Designing a nanobody against a bacterial transglutaminase

How can a protein grip a surface where acidic side chains lie among nonpolar ones? This largely helical site on a bacterial transglutaminase poses that problem: covering nonpolar groups is generally favorable, but taking water away from a carboxylate is costly unless a polar partner replaces it. The structures and outcomes described here are all model predictions, and none has been tested by experiment.

Target sequence: MSVPIYLLPATFIDSDAANVGAYAYETTLGIEDDIDRIIALYRRIRDDIPYTPYLDYNDPQVFKASWALEEGIGFCISKAALLAACARALGIPARLGFADVRNHMTSARLRQFVGGDVMRWHAFAELFLKGKWVKATPAFNIGLCEKFGIKPLEFNGTEDSIFHPFTQDGQQHMDYIRERGSFSDVPLDHIMTCFRAECPQIFNSAFVQGDFAAEGAAEAKAS

Starting nanobody (VHH) sequence: QVQLQESGGGLVQAGGSLRLSCTTSGRTSTLVAMSWFRQAPGEEREFVGAIRLRRGITYYADSVKGRFTISRDNAKNTFYLQMNSLKTEDTAVYYCAATLPAARLDDESRYFYWGQGTQVTVSS

This is the structural model for those sequences.
């Protein structure tokens, strides 16, 4: 018998880590339906783990699901990896989707850090629920969204939860520029090759001192 | 999967000291942070202080800062609240709590595991 690759523990989607398993179990205690389980996990991961882009990308541990729980911070890749890891720990097939996006939830410091407004290798989780793959984007916590003056992204378990470029009321937009595909684990070598070529400032550890939530509050006042 | 047991509560005169203990058992290696909360009769539960387990960094509510100290003994799986210069306002049931995520340590909704509580009464 073969086990689908999207159910197995991986290096960065480390669903067999003790803290990942405990978090998945405790968050879904008393919930039987797989869609409801993922909704509960999505909301907890989105809001329990504050988003920061200012991590030390010289350390590959920042891409691990278990590390995001342990440190209590994360970014789009690690928070998506955590949702996927929790799903796998519960027997729900999960993987990561990646795209290059133009990110309108930004600041002057973030634009300096990434070299513009394009976020390469933006990640979302893909969960296999009721016979189909559904996208979930748990990156931006409610507290951060409030500081940027934007609505947090919801997930209902049946429709893709991704940012849409067309909102007319000044809400956050991500323009999806290039799809990079779906992966069973974080494709770290591909990501690092791209980052070194296109975004070398993300390896500048001086930026780890940044406070993205404070930048969000400042940007909202200026707009 | 984690059990918490408080001890050390009791009656103490204002200006006195008391040390509370919280013993942990079970799958304690998954814990990221531990905290003390307290609840006076008819009031909401309020944050007292917390410790991040990996780094040992402590946080305190303003009302107890400088008077209360959180510490731990890893060998005994025990976490302490040393309460000095006690005031009658410190009278409450004290709860230890533990969690997996480390963000927002003053938010009781973030804690998965709770003790039963121990009564502290400060007489004038």
């Amino acid at each position: 018998m073969s086990v689908p690759i999207y159910l197995l523990p991986a290096t960065f989607i480390d669903s067999d880590a003790a803290n990942v398993g405990a978090y998945a179990y405790e968050t879904t205690l008393g919930i039987e339906d797989d869609i409801d389980r993922i909704i509960a996990l999505y909301r907890r991961i989105r809001d329990d783990i504050p988003y920061t882009p200012y991590l030390d990308y010289n350390d590959p541990q920042v891409f691990k699901a278990s590390w995001a729980l342990e440190e209590g911070i994360g970014f789009c890749i690690s928070k998506a990896a955590l949702l996927a890891a929790c799903a796998r720990a519960l027997g729900i097939p999960a993987r990561l989707g990646f795209a290059d996006v133009r990110n309108h939830m930004t600041s002057a410091r973030l634009r300096q850090f990434v070299g513009g407004d394009v976020m390469r290798w933006h990640a979302f989780a893909e969960l296999f629920l009721k016979g189909k793959w559904v996208k979930a984007t748990p990156a931006f916590n409610i507290g951060l969204c409030e500081k940027f003056g934007i609505k947090p992204l919801e997930f209902n378990g049946t429709e893709d939860s991704i940012f849409h470029p067309f909102t007319q009321d000044g809400q956050q937009h991500m323009d999806y520029i290039r799809e990079r595909g779906s992966f069973s684990d974080v494709p770290l070598d591909h990501i690092m090759t791209c980052f070194r070529a296109e975004c070398p400032q993300i390896f500048n550890s001086a930026f780890v001192q940044g406070d993205f939530a404070a930048e969000g509050a400042a940007e909202a006042k200026a707009s | 999967q984690v059990q918490l047991q408080e001890s050390g509560g009791g009656l103490v005169q204002a200006g006195g000291s008391l040390r509370l203990s919280c013993t942990t058992s079970g799958r304690t290696s998954t814990l990221v942070a531990m905290s003390w909360f307290r609840q006076a009769p008819g009031e909401e539960r309020e944050f007292v202080g917390a410790i991040r387990l990996r780094r040992g960094i402590t946080y305190y509510a303003d009302s107890v800062k400088g008077r209360f100290t959180i510490s731990r003994d890893n060998a005994k799986n025990t976490f302490y609240l040393q309460m000095n210069s006690l005031k009658t306002e410190d009278t409450a049931v004290y709860y230890c709590a533990a969690t997996l995520p480390a963000a927002r340590l003053d938010d009781e909704s973030r804690y998965f595991y709770w003790g039963q509580g121990t009564q502290v009464t400060v007489s004038s």

Numbering runs sequentially along each chain and follows no antibody scheme. All three binding loops of the starting nanobody, CDR1, CDR2 and CDR3, touch the target. Each step makes substitutions in the incumbent, the best nanobody so far, and is judged against it. Substitutions are carried forward only when the variant ranks higher.

1. What does p.Leu100Tyr do in CDR3? It is predicted to impair binding. The binder's leucine rests against target Ala22 and Tyr23, a nonpolar patch on a helix. The variant cannot be placed on the target with confidence, so its contacts are unknown, but a longer, rigid ring may fit this patch less well.

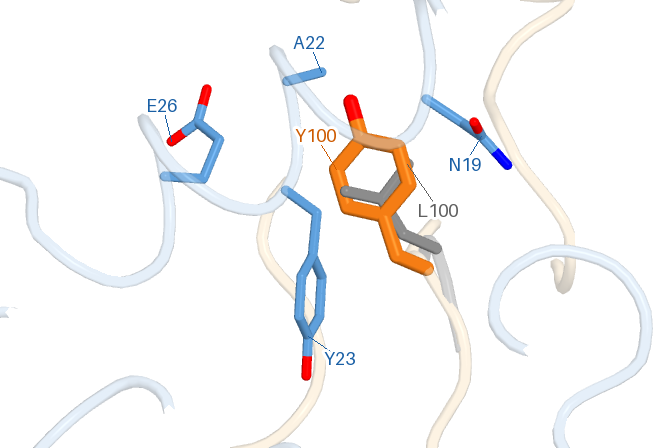
Close-up of p.Leu100Tyr, with the old side chain in gray, the new one in orange, and target Asn19, Ala22, Tyr23 and Glu26 in blue. Only one of the repeated predictions is pictured each time, with dashes for its possible hydrogen bonds; the text counts only contacts that most of the models share.

2. How does CDR3 respond to p.Ala102Asn with p.Phe112Met? The variant ranks lower. Binder Ala102 only grazes target Leu69, Glu71 and Gly72, while binder Phe112 lies against target Tyr23, Glu26 and Arg44. No reliable complex emerges. Asparagine might crowd the first site, or methionine might lack the flat face suited to the second, and the pair cannot separate these possibilities.

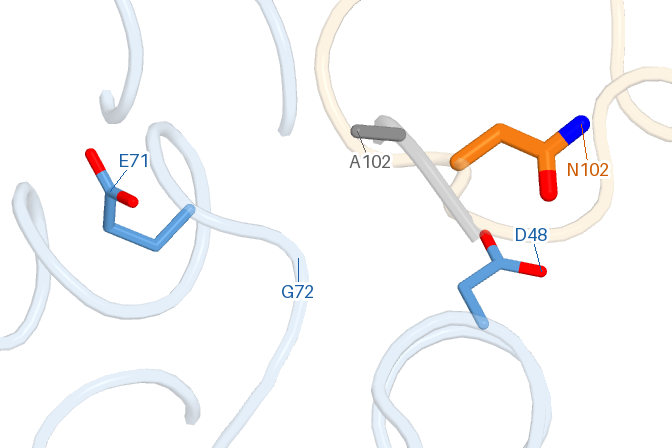
The p.Ala102Asn substitution, laid onto the incumbent's pose, with target Asp48, Glu71 and Gly72.

3. What follows from p.Thr30Val together with p.Ala103Lys? Predicted affinity decreases. In CDR1, Thr30 touches target Ala18, Asn19 and Ala22; in CDR3, Ala103 touches target Asp48 and Pro50. Valine removes a hydroxyl, and lysine, despite its complementary charge, may be too long for the space beside the aspartate. With the variant's placement uncertain, either could be responsible.

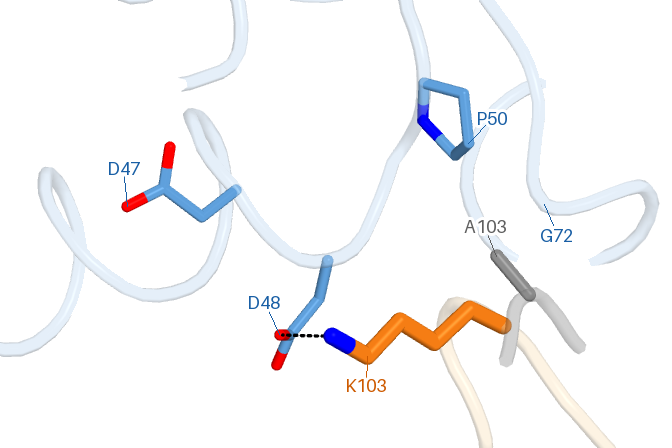
The p.Ala103Lys substitution beside target Asp47, Asp48, Pro50 and Gly72.

4. What is the effect of p.Tyr113Phe, at the end of CDR3? Predicted binding is reduced. The binder's tyrosine both leans on target Glu26 and forms a hydrogen bond to it. Phenylalanine keeps the ring but lacks the hydroxyl, which suggests that a polar partner for this carboxylate matters, although there is no dependable model of the variant to confirm it.

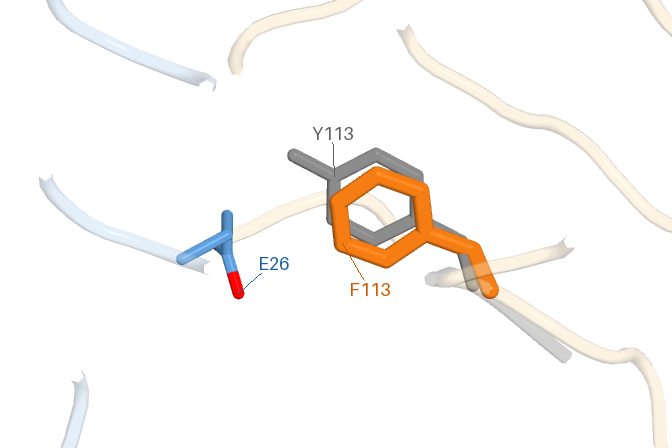
A view of p.Tyr113Phe with target Glu26.

5. How do the neighboring substitutions p.Phe112Tyr and p.Tyr113Asn fare? Together they rank lower. The first adds a hydroxyl to the ring that meets target Tyr23, Glu26 and Arg44. The second replaces the hydrogen-bonding partner of target Glu26 with a shorter side chain, which may not reach it. The new contacts are unresolved, and neither change can be singled out.

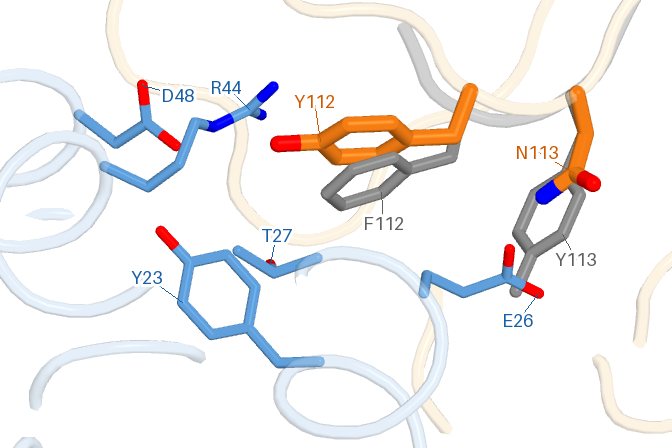
The p.Phe112Tyr and p.Tyr113Asn substitutions, laid onto the incumbent's pose, with target Tyr23, Glu26, Thr27, Arg44 and Asp48.

6. What happens when p.Val32Phe, p.Pro101Gly and p.Phe112His are combined? They are predicted to impair binding. In the incumbent, Val32 of CDR1 touches target Glu70, and Pro101 of CDR3 touches target Tyr23 and Asp48. The variant enlarges the former, removes the side chain of the latter and makes the ring at binder position 112 more polar. It settles into no convincing arrangement, leaving the cause open.

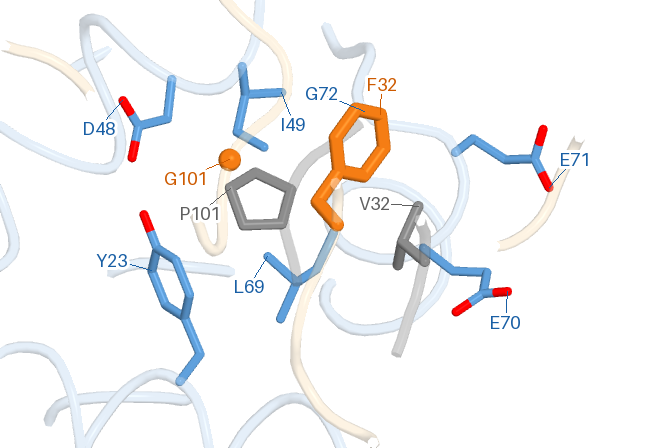
The p.Val32Phe and p.Pro101Gly substitutions among target Tyr23, Asp48, Ile49, Leu69, Glu70, Glu71 and Gly72.

7. What about p.Pro101Gly and p.Phe112His by themselves? Predicted affinity again decreases, so a loss does not require the change at binder position 32. Both original residues contact target Tyr23. Glycine may loosen the loop and histidine offers less nonpolar surface, so poorer packing around that tyrosine is plausible, though the variant's geometry is too uncertain to show it.

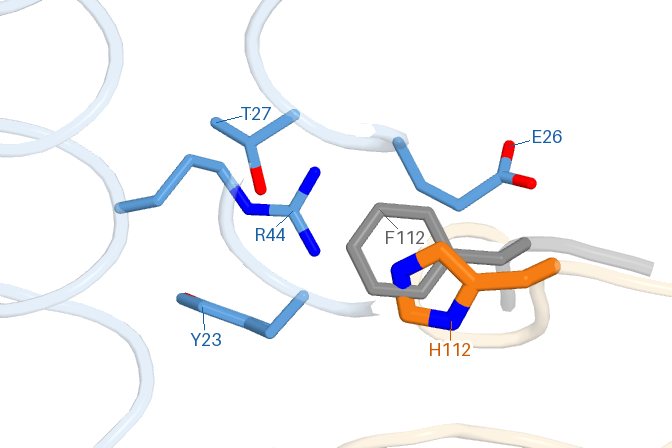
A view of p.Phe112His with target Tyr23, Glu26, Thr27 and Arg44.

8. Where do p.Arg27Pro, p.Arg110Thr and p.Phe112Tyr leave the design? It ranks lower. Arg27 in CDR1 has no consistent target contact, but Arg110 in CDR3 forms a salt bridge with target Asp48, which threonine cannot reproduce. Without a trustworthy complex, that loss cannot be distinguished from the effects of the proline or the added hydroxyl at binder position 112.

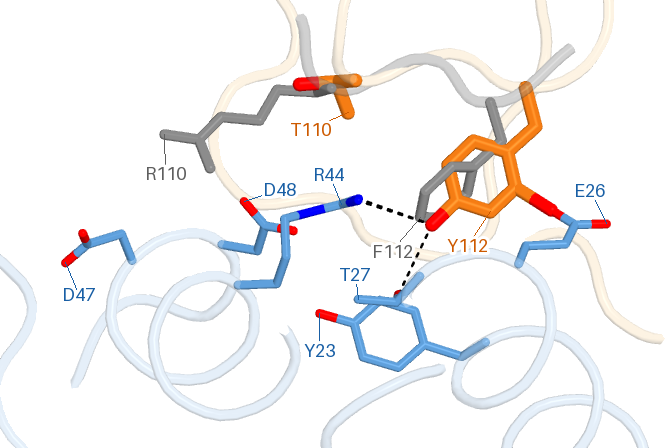
The p.Phe112Tyr and p.Arg110Thr substitutions with target Tyr23, Glu26, Thr27, Arg44, Asp47 and Asp48.

9. What comes of an aromatic residue in each loop, through p.Arg27Trp, p.Arg54Tyr and p.Leu100Phe? Predicted binding is reduced. The set removes the charge by which Arg54 in CDR2 pairs with target Glu70, and enlarges the leucine facing target Ala22 and Tyr23. Either could matter, as could the tryptophan; the prediction offers no firm contacts to decide among them.

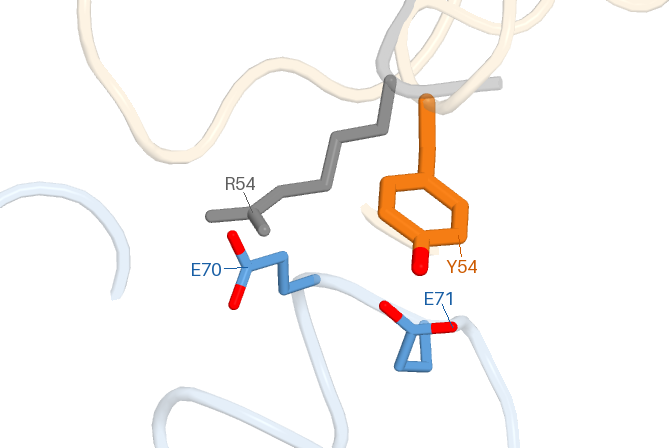
The p.Arg54Tyr substitution, laid onto the incumbent's pose, with target Glu70 and Glu71.

10. How does p.Arg110Tyr perform alone? It is predicted to impair binding. The binder's arginine lies against target Asp48 and balances its charge. Tyrosine can donate a hydrogen bond but is neutral, so the missing salt bridge is a reasonable explanation, though where the new ring would sit is unclear.

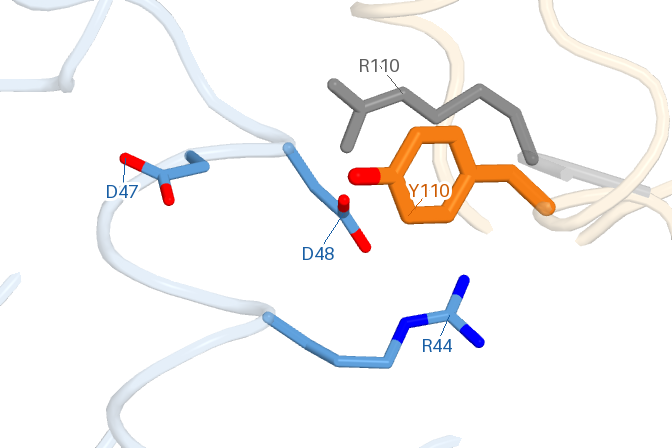
A view of p.Arg110Tyr with target Arg44, Asp47 and Asp48.

11. And what does p.Arg54Tyr do without its companions from step 9? Predicted affinity decreases, so this substitution is enough by itself to set the design back. No well-defined complex is obtained. A bulky neutral ring is probably a poorer neighbor for target Glu70 than a flexible, positively charged chain.

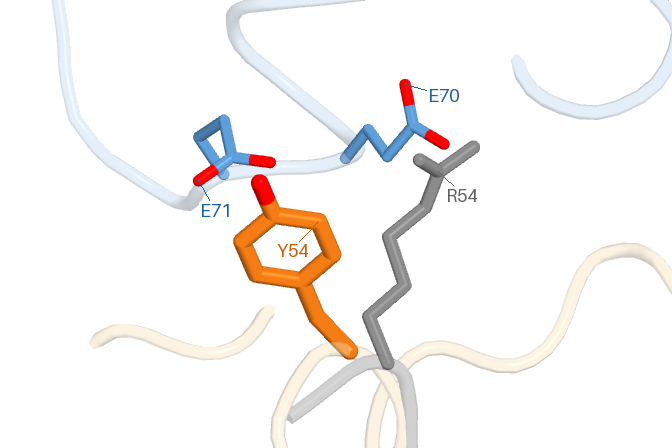
Target Glu70 and Glu71 with the p.Arg54Tyr variant superimposed on the incumbent's pose.

12. What results from p.Arg27Lys with p.Leu100Glu? The pair ranks lower. Lysine preserves the charge at a binder position with no stable contact. Glutamate brings a carboxylate to the position facing target Ala22 and Tyr23, near target Glu26. Burial of that charge or repulsion seems the likelier cause, but the substitution is not isolated and the variant's orientation is uncertain.

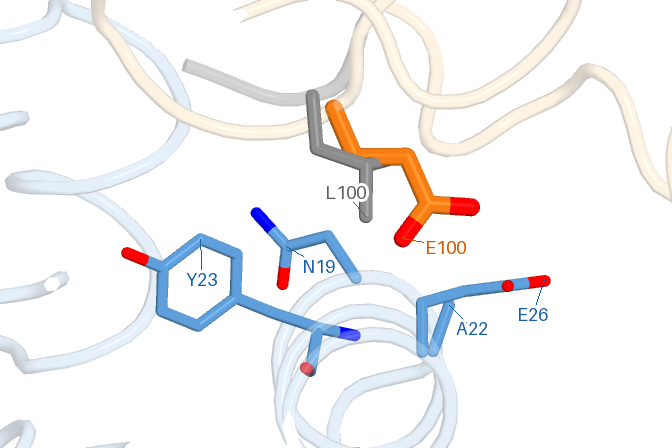
The p.Leu100Glu substitution, laid onto the incumbent's pose, with target Asn19, Ala22, Tyr23 and Glu26.

13. What do two serines, p.Thr30Ser and p.Ala103Ser, bring? Predicted binding is improved, and this variant replaces the starting design as the incumbent. Binder Ser30 still touches target Ala18 but gives up Asn19 and Ala22. Where alanine simply rested on target Asp48 and Pro50, binder Ser103 forms a hydrogen bond to the backbone of target Asp48 and nestles against target Pro50 and Gly72. Next door, binder Ala102 gains a backbone-to-backbone hydrogen bond with target Leu69. A small hydroxyl-bearing residue may thus seat CDR3 better, although the gain belongs to the pair.

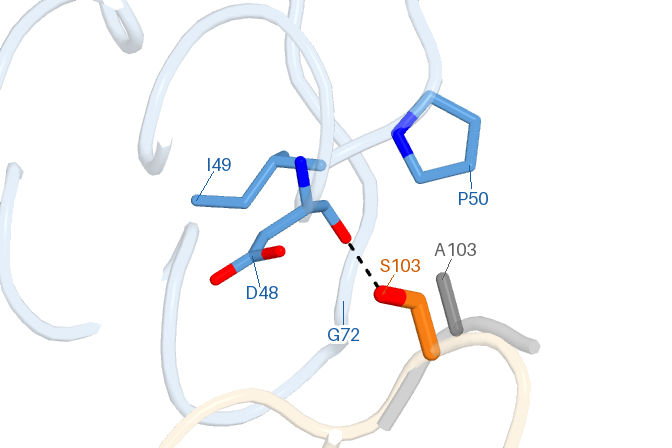
The p.Ala103Ser substitution beside target Asp48, Ile49, Pro50 and Gly72.

14. How does the new incumbent take p.Leu100Pro? Predicted affinity decreases sharply. The binder's leucine now contacts target Glu26 as well as Ala22 and Tyr23, whereas the proline variant has no credible placement. Proline shortens the side chain and constrains the backbone, so it may both sacrifice packing and distort CDR3.

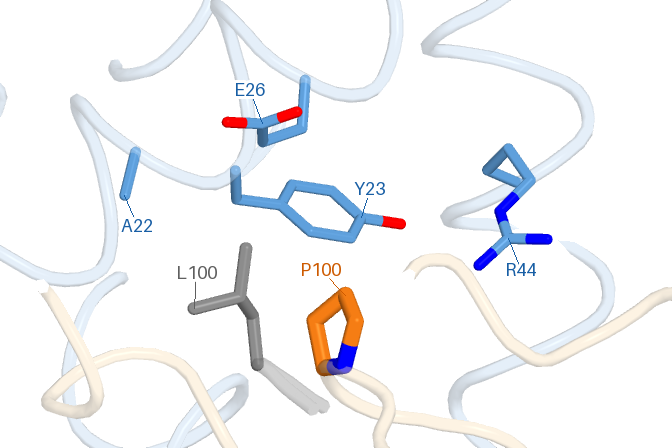
A view of p.Leu100Pro with target Ala22, Tyr23, Glu26 and Arg44.

15. What is the consequence of p.Arg54Ser in CDR2? The variant ranks far lower. Serine has neither the length with which arginine lies along target Glu70 nor the charge for their salt bridge. Its own contacts cannot be established, but together with step 11 the result suggests a preference for a long, positive side chain here.

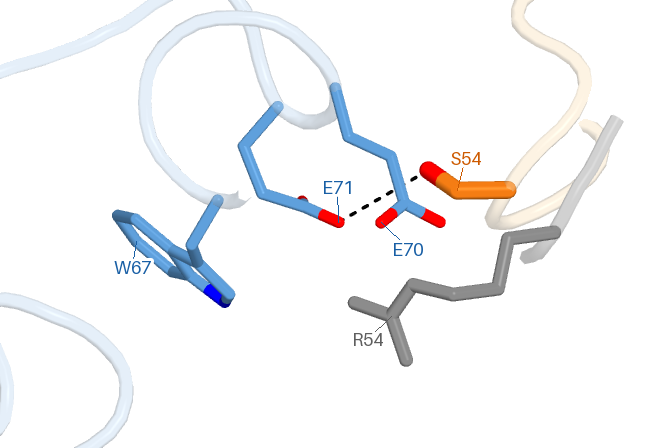
The p.Arg54Ser substitution with target Trp67, Glu70 and Glu71.

16. What happens with p.Arg54Lys, p.Arg55Lys and p.Pro101Phe together? They are predicted to improve binding greatly, and all three join the serines in the incumbent. Binder Lys54 stays against target Glu70, though without the salt bridge, and binder Lys55 preserves the arginine's salt bridge to target Glu71. Binder Pro101, which at this stage touches only target Tyr23, gives way to a ring that also reaches target Asp48, Ile49 and Leu69. Covering this largely nonpolar patch is the most plausible source of the gain, but no variant separates the phenylalanine from the lysines.

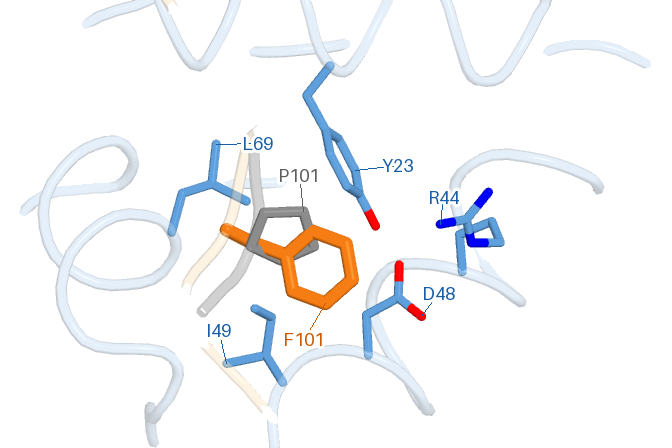
The p.Pro101Phe substitution among target Tyr23, Arg44, Asp48, Ile49 and Leu69.

17. What does p.Arg104Phe do in CDR3? Predicted affinity increases, and the substitution is kept. The binder's arginine has no steady partner despite the nearby acids, whereas phenylalanine lies against target Asp48 and Pro50. Binder Ala102 also gains contact with target Glu71, binder Ser103 packs more definitely against target Pro50, and binder Arg110 adds a hydrogen bond to the backbone of target Asp47. The ring probably extends the packed surface and helps the loop settle.

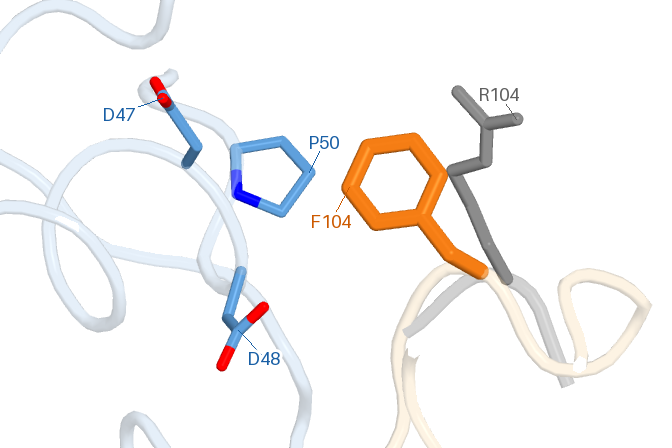
A view of p.Arg104Phe with target Asp47, Asp48 and Pro50.

The best design overall comes from step 17 and ranks far higher than the start, with a confidently modelled interface. It carries p.Thr30Ser, p.Arg54Lys, p.Arg55Lys, p.Pro101Phe, p.Ala103Ser and p.Arg104Phe.

Final sequence: QVQLQESGGGLVQAGGSLRLSCTTSGRTSSLVAMSWFRQAPGEEREFVGAIRLKKGITYYADSVKGRFTISRDNAKNTFYLQMNSLKTEDTAVYYCAATLFASFLDDESRYFYWGQGTQVTVSS

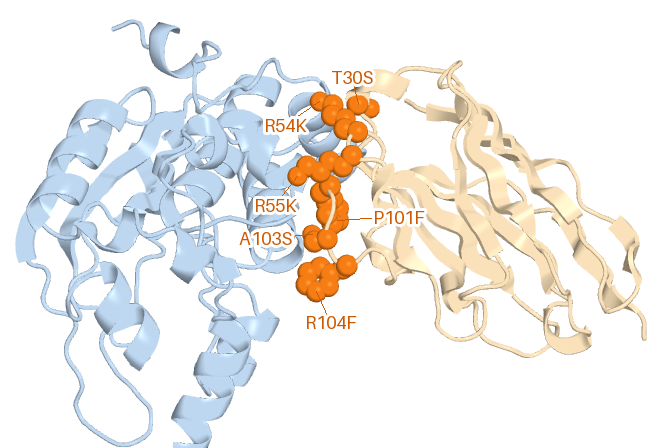
The whole final complex, with the target in pale blue, the binder in pale orange and the side chains that differ from the start as orange spheres.

What, then, does this target want from a binder? The predictions favor an interface carried mainly by CDR3, with hydrophobic side chains at its center. Binder Leu100, Phe101 and Phe112 gather around target Tyr23, and binder Phe104 covers target Asp48 and Pro50. Small residues suit the stretch between the rings at 101 and 104, where binder Ala102 and Ser103 form hydrogen bonds to the target backbone. CDR1 adds light packing through Ser30 and Val32.

Around that center, the predictions favor a partner for the target's acids: binder Tyr113 for Glu26, binder Arg110 for Asp48, a long positive chain at binder position 54 for Glu70, and binder Lys55 for Glu71, which also pairs with the unchanged binder Arg52 in the final model.

They argue against tyrosine or proline at binder position 100, tyrosine or serine at 54, tyrosine at 110, and loss of the hydroxyl at 113. Glutamate or phenylalanine at 100, glycine at 101, asparagine at 102, lysine at 103 and replacements for Phe112 also look unpromising, though they appear only in combinations. Overall, the models favor keeping the charged and polar groups that meet a carboxylate, and adding aromatic bulk only where there is target surface left to cover.